The starting design was a 63-residue, three-helix minibinder against the cysteine-rich CPCC domain-containing protein of Rhizobium fredii.

Target sequence: MTGKGVQYFNLAASAASRRVEKDGYFACPCCDSYSLTEAGEWEICNVCGWEDDPAQEAVSDLAGGANKVSLLLARENYRLSGCSDPQKLNQRPKLP

Starting binder sequence: QNNMSRAFRRMLKAIIEKIIETSSSTTTIKEKLKAEIKILKKMKSEEAKSAVNILKGYLKILQ

Predicted starting complex, target first:
Amino acid sequence: MTGKGVQYFNLAASAASRRVEKDGYFACPCCDSYSLTEAGEWEICNVCGWEDDPAQEAVSDLAGGANKVSLLLARENYRLSGCSDPQKLNQRPKLP
Amino acid sequence: QNNMSRAFRRMLKAIIEKIIETSSSTTTIKEKLKAEIKILKKMKSEEAKSAVNILKGYLKILQ
Repeated sequence: MTGKGVQYFNLAASAASRRVEKDGYFACPCCDSYSLTEAGEWEICNVCGWEDDPAQEAVSDLAGGANKVSLLLARENYRLSGCSDPQKLNQRPKLP
Repeated sequence: QNNMSRAFRRMLKAIIEKIIETSSSTTTIKEKLKAEIKILKKMKSEEAKSAVNILKGYLKILQ
């Protein structure tokens, strides 16, 4: 009962500490672009729009943190549309 | 396009880490998250609004 909520946040801290920095950047968990300057600090990826929520990175099927969609769903959305959340895609203007 | 500055994100991370460190139950985590939401709402900045949305999301998850 009490362990599940605490476990989510303990897993988040542990997962964030294991992320690898390359040349001053961290990979976005959703799209793998090296677009983030910190790990696990809710930074918005400028490639796919994923907000780097450490709870959702650690528990990849968790919806409703900084992002409405889970990381697993966001990865699929990115693969299909180039965007972590398809609601944002529906508002995208047409390109010339 | 980041609604929260690096300094603000680091502050938010420290707040959440303190809540986790000082809480042994989901009920206590919820209580402390609600208290932080009240404080952040008083700030009325865009980055505080972004933090409030994140913490409200966590409350829904902990339901």

All structures and binding outcomes described here were computed, and none was measured.

The binder sat over two aromatic target residues. Its Met4, Leu12, Lys13, Ile16 and Ile54 surrounded target Trp42, while its Ile16, Ile20, Ile29, Tyr58 and Leu62 covered target Phe9. Along helix 1, Arg6, Arg9, Arg10 and Lys13 formed salt bridges with the target's acidic patch of Glu38, Glu41 and Glu43. Each trial mutated the current lead, the best binder up to that point.

## Trial 1: Arg10 and Ile54

Mutating Arg10 to Met and Ile54 to Arg was strongly disfavored by the calculation. No reliable complex emerged. Met could not keep the salt bridge to target Glu38, and Arg put a charge where helix 3 had rested on target Trp42 and Ala66, so either could have been responsible.

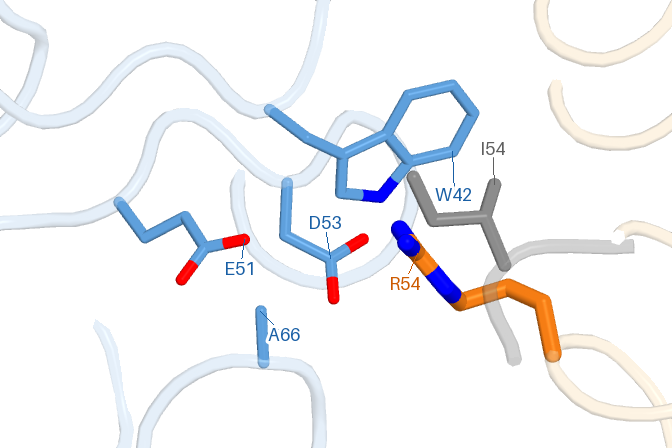
Ile54 to Arg near target Trp42, Glu51, Asp53 and Ala66, with the old side chain gray, the new one orange and target residues blue. The close-ups each come from a single predicted structure, whose polar contacts are dashed; only those that persist from model to model count as bonds in the text.

## Trial 2: Ile54

On its own, Ile54 to Lys was expected to reduce affinity greatly. Lys still touched target Trp42 and Ala66 and added a salt bridge to target Glu51. However, Trp42 lost its contacts with binder Lys13 and Tyr58, and binder Arg9 lost its bridge to target Glu43. The new charge pair apparently could not repay the disturbance around it.

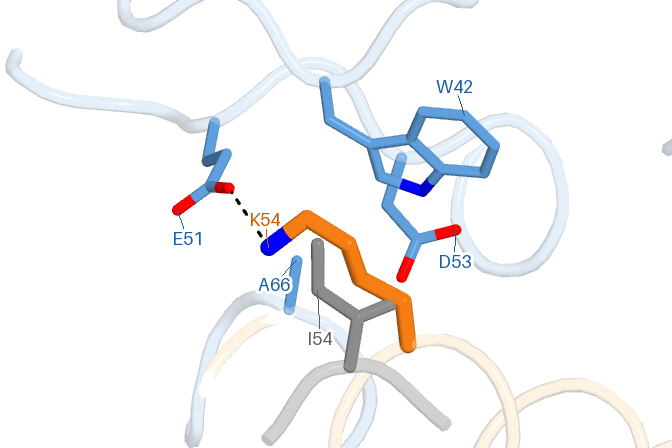
Ile54 to Lys beside target Trp42, Glu51, Asp53 and Ala66.

## Trial 3: Tyr58

The calculation favored Tyr58 to Trp in helix 3, and this variant became the current lead. Tyr had hydrogen-bonded to target Trp42 and Asp53. Trp gave up those bonds, stayed against target Phe9 and reached target Ala12, Ala13 and Ala55. Covering this nonpolar patch with a larger ring probably outweighed the lost polar contacts.

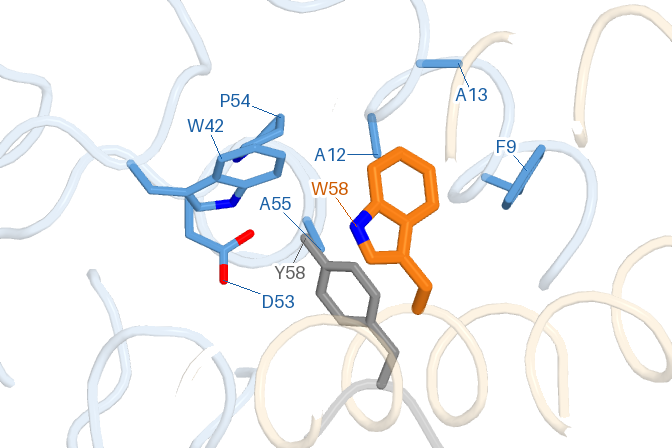
Tyr58 to Trp among target Phe9, Ala12, Ala13, Trp42, Asp53 and Ala55.

## Trial 4: Arg10 and Ile54

Arg10 to Lys with Ile54 to Leu was expected to reduce affinity sharply. The binder could not be placed with confidence, leaving no contacts to explain why such conservative changes hurt. Lys may have reached target Glu38 and Glu41 less well, or the different branching of Leu may have fitted poorly against target Trp42.

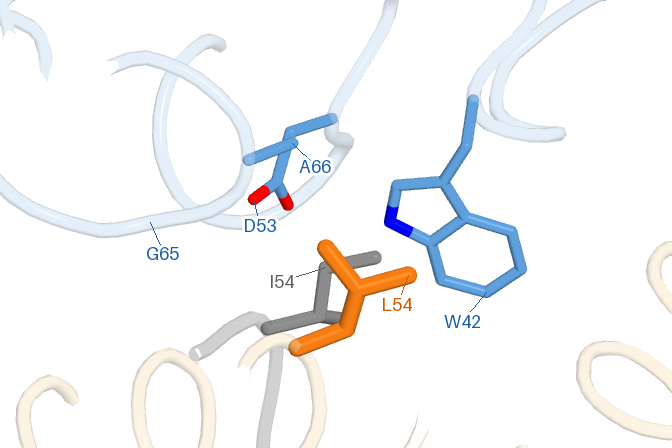
Ile54 to Leu near target Trp42, Asp53, Gly65 and Ala66.

## Trial 5: Arg9 and Arg10

Changing Arg9 to Val and Arg10 to Lys left predicted affinity about the same, and neither was kept. Val lay against target Glu41 and Trp42, but binder positions 6, 9 and 10 all lost their salt bridges. New hydrogen bonds from the binder's N-terminus to target Glu43, Ile44 and Glu51 may have compensated. The tolerance of Lys10 here cast suspicion on Leu54 in the previous trial.

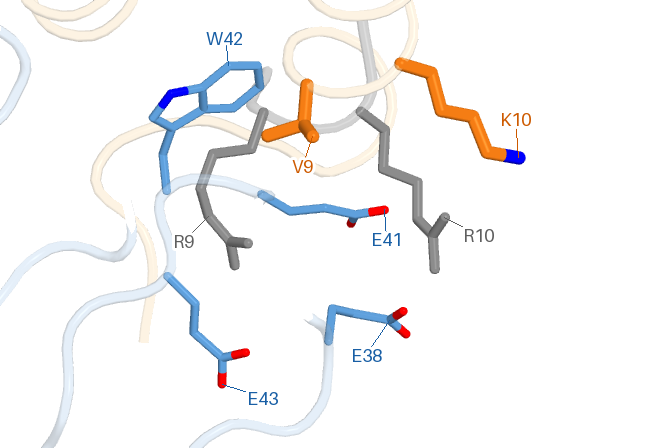
Arg9 to Val and Arg10 to Lys facing target Glu38, Glu41, Trp42 and Glu43.

## Trial 6: Arg9 and Leu12

The pairing of Arg9 to Gln with Leu12 to Asp was heavily disfavored by the calculation, and no dependable binding mode was found. Since position 9 had accepted Val, the likelier cause was Asp12, which replaced a hydrophobic contact on target Trp42 with a carboxylate that is costly to bury.

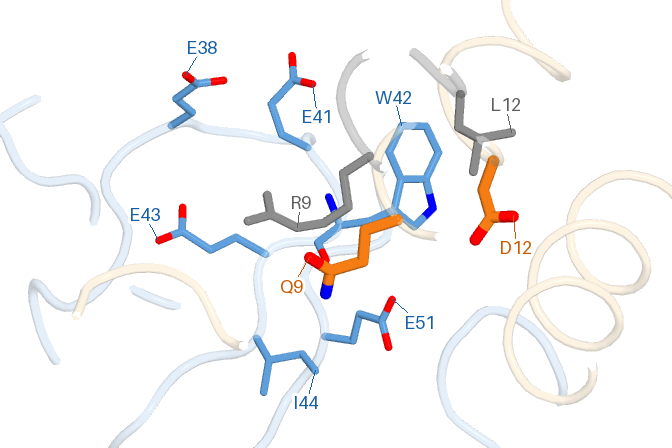
Arg9 to Gln and Leu12 to Asp near target Glu38, Glu41, Trp42 and Glu43.

## Trial 7: Ile20 and Gly57

A large reduction in affinity was expected from Ile20 to Asp with Gly57 to Leu. The complex became too uncertain to interpret. Asp would be a poor substitute for Ile against target Phe9, while Leu may have crowded the spot where helix 3 had just brushed target Leu62.

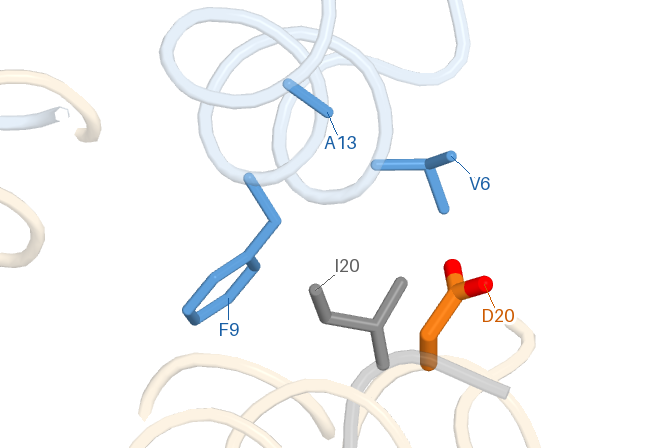
Ile20 to Asp beside target Val6, Phe9 and Ala13.

## Trial 8: Ile29 and Ile61

Together, Ile29 to Phe and Ile61 to Val were disfavored by the calculation. In helix 2, Phe29 met target Gly5 instead of target Phe9. In helix 3, the shorter Val61 kept target Tyr8, Val59 and Leu62 but also let go of Phe9. Thinner coverage of that ring plausibly explained the decline.

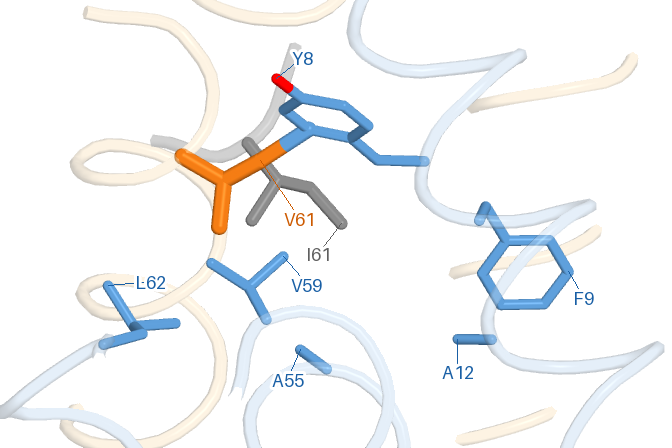
Ile61 to Val among target Tyr8, Phe9, Val59 and Leu62.

## Trial 9: Thr26 and Ile54

Thr26 to Asp with Ile54 to Ala was expected to enhance affinity greatly, and both joined Trp58 in the current lead. Thr26, in helix 2, had hardly reached the target. Asp nestled against target Gly3 and Lys4 and hydrogen-bonded to the backbone of Lys4 and Gly5. These residues begin a target helix, where free amide groups suit a carboxylate. Ala54 kept contact with target Trp42 while releasing Ala66, perhaps easing a tight fit. Neither mutation was tested alone, so the gain belonged to the pair.

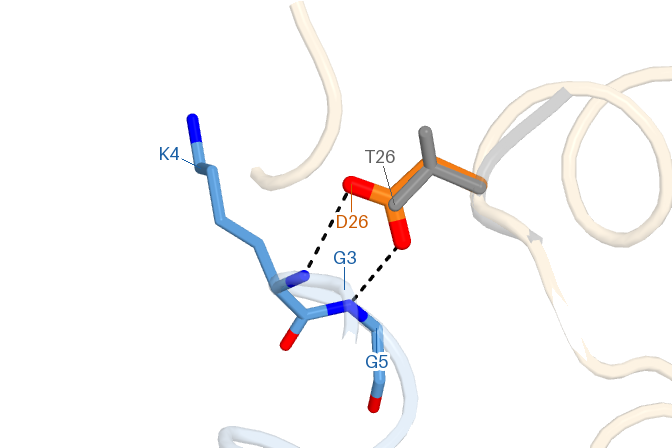
Thr26 to Asp at target Gly3, Lys4 and Gly5, with the old binder laid onto the new pose.

## Trial 10: Lys13

The calculation strongly disfavored Lys13 to Glu and produced no trustworthy placement. Lys had lain against target Trp42 and formed a salt bridge with target Glu41. Reversing its charge presumably turned that attraction into repulsion.

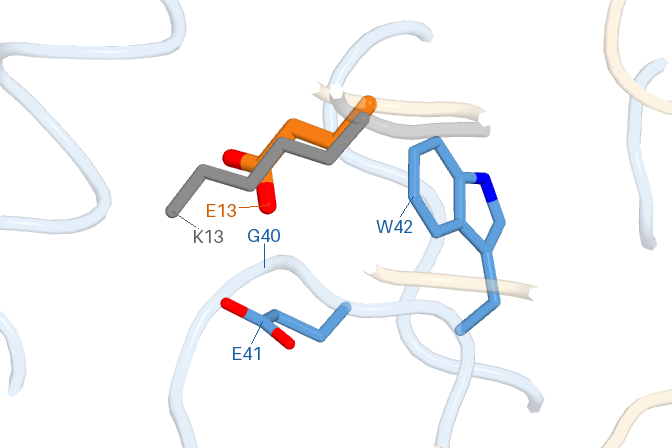
Lys13 to Glu near target Gly40, Glu41 and Trp42, with the variant laid onto the earlier design's pose.

## Trial 11: Met4 and Gly57

Mutating Met4 to Tyr and Gly57 to Trp was expected to reduce affinity severely, and the binding geometry was unresolved. Gly57 had skirted target Leu62, Gly64 and Gly65, probably leaving little room for an indole. Tyr could also have upset the contact between the binder's N-terminal loop and target Trp42.

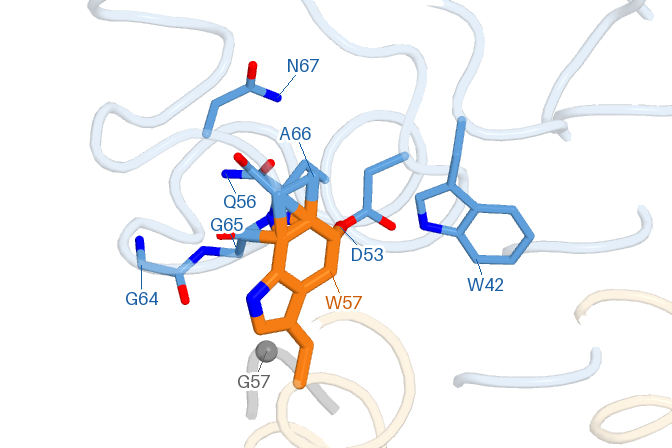
Gly57 to Trp near target Trp42, Asp53, Gly64 and Gly65.

## Trial 12: Asn2 and Asp26

Asn2 to Ala combined with Asp26 to Glu was strongly disfavored by the calculation. Ala2 lost the hydrogen bond to the backbone of target Ile44. Glu26 still bonded to the backbone of target Lys4 and Gly5 but no longer fitted snugly there, and binder Ile29, Ile61 and Leu62 lost contacts with those residues. The longer acid may have held this target helix farther away, though either mutation could have contributed.

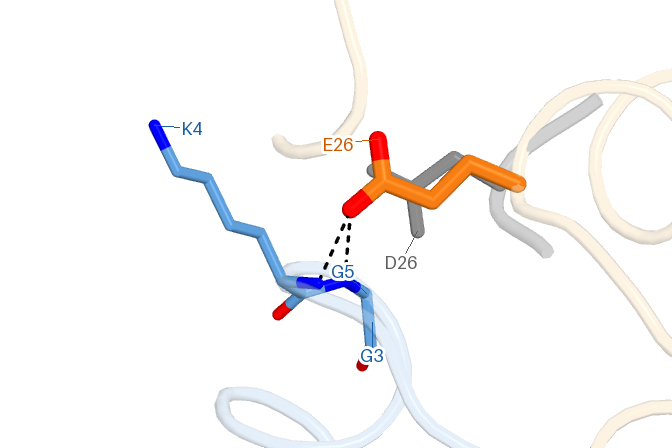
Asp26 to Glu at target Gly3, Lys4 and Gly5.

## Trial 13: Met4 and Lys13

With Met4 to Asp and Lys13 to Asn, expected affinity fell steeply, and no convincing complex was modelled. Both original side chains had flanked target Trp42. Their short, polar replacements would likely cover it poorly, and Asn could not form the salt bridge to target Glu41.

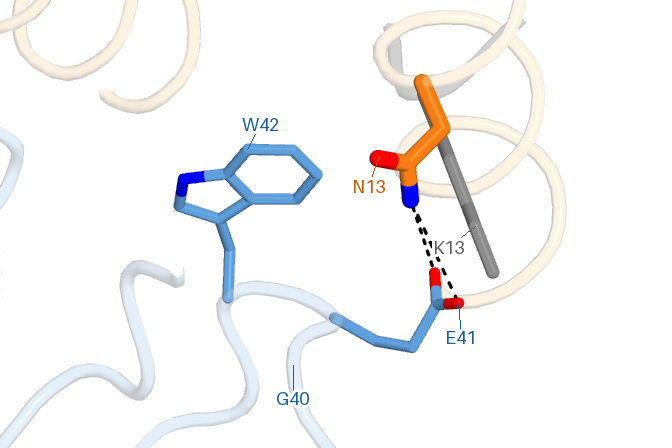
Lys13 to Asn beside target Gly40, Glu41 and Trp42.

## Trial 14: Asn3 and Arg10

The calculation was essentially indifferent to Asn3 to His with Arg10 to Lys, so the current lead stood. His3 traded a hydrogen bond to target Glu51 for contact with target Ile44. Lys10 kept the bridge to target Glu38 and also engaged Glu41, suggesting that either basic residue could serve here.

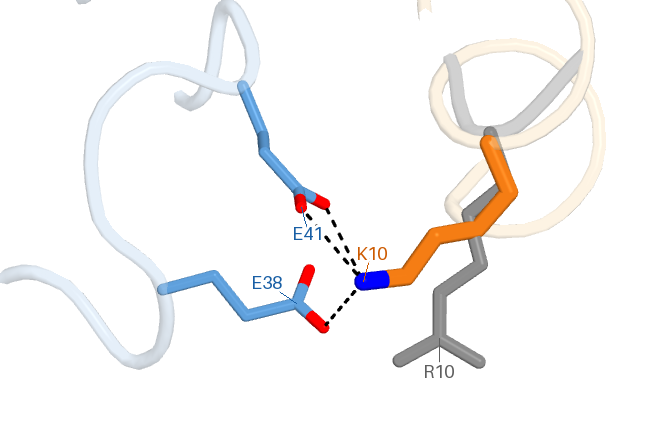
Arg10 to Lys facing target Glu38 and Glu41.

## Trial 15: Asn53 and Lys56

In helix 3, Asn53 to Lys and Lys56 to Asn were together expected to enhance affinity, and both entered the current lead. Before and after, these positions only grazed the target loop spanning Gly64 to Ala66, so the contacts did not explain the gain.

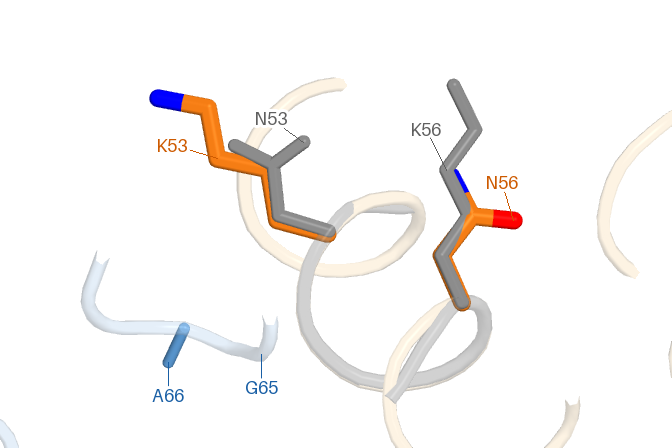
Asn53 to Lys and Lys56 to Asn near target Gly65 and Ala66.

## Trial 16: Ala54 and Lys60

Ala54 to Arg with Lys60 to Arg was heavily disfavored by the calculation. Arg60 added contacts with target Gly64, and Arg54 formed a salt bridge with target Glu51. Meanwhile, binder Asn3 lost its bond to Glu51, and binder Asn2 released target Glu43 and Ile44. As in trial 2, a long cation at position 54 may have disrupted more than it added.

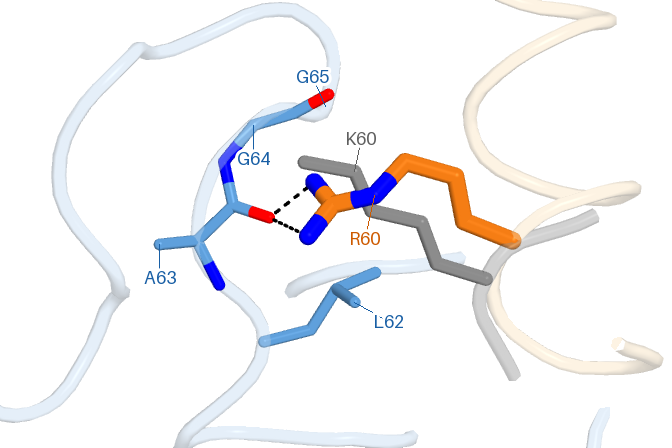
Lys60 to Arg beside target Leu62, Ala63, Gly64 and Gly65.

## What the predictions favor

The best design came from trial 15 and was strongly favored over the start by the calculation, with a confidently predicted interface. It carried Thr26 to Asp, Asn53 to Lys, Ile54 to Ala, Lys56 to Asn and Tyr58 to Trp.

Final binder sequence: QNNMSRAFRRMLKAIIEKIIETSSSDTTIKEKLKAEIKILKKMKSEEAKSAVKALNGWLKILQ

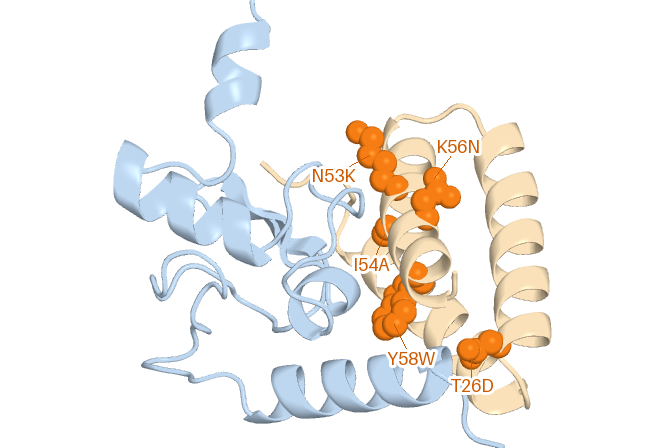
The final complex, with the target pale blue, the binder pale orange and side chains that differ from the start as orange spheres.

The predictions favor a binder that keeps both target aromatics covered: Met4, Leu12, Ile16 and a small Ala54 around target Trp42, and Ile16, Ile20 and a broad Trp58 around target Phe9, with Ile61 on the neighboring nonpolar surface. They also favor a positive Lys13 against target Glu41 and a short acid, Asp26, at the start of the target's first helix. Binder positions 3, 9 and 10 appear more tolerant.

The predictions argue against charge reversal at binder position 13 and long cations at 54. Less certainly, because these mutations came in pairs, they discourage acids at 4, 12 and 20 and bulk in place of Gly57. An added salt bridge is not expected to help if it unsettles the contacts around it.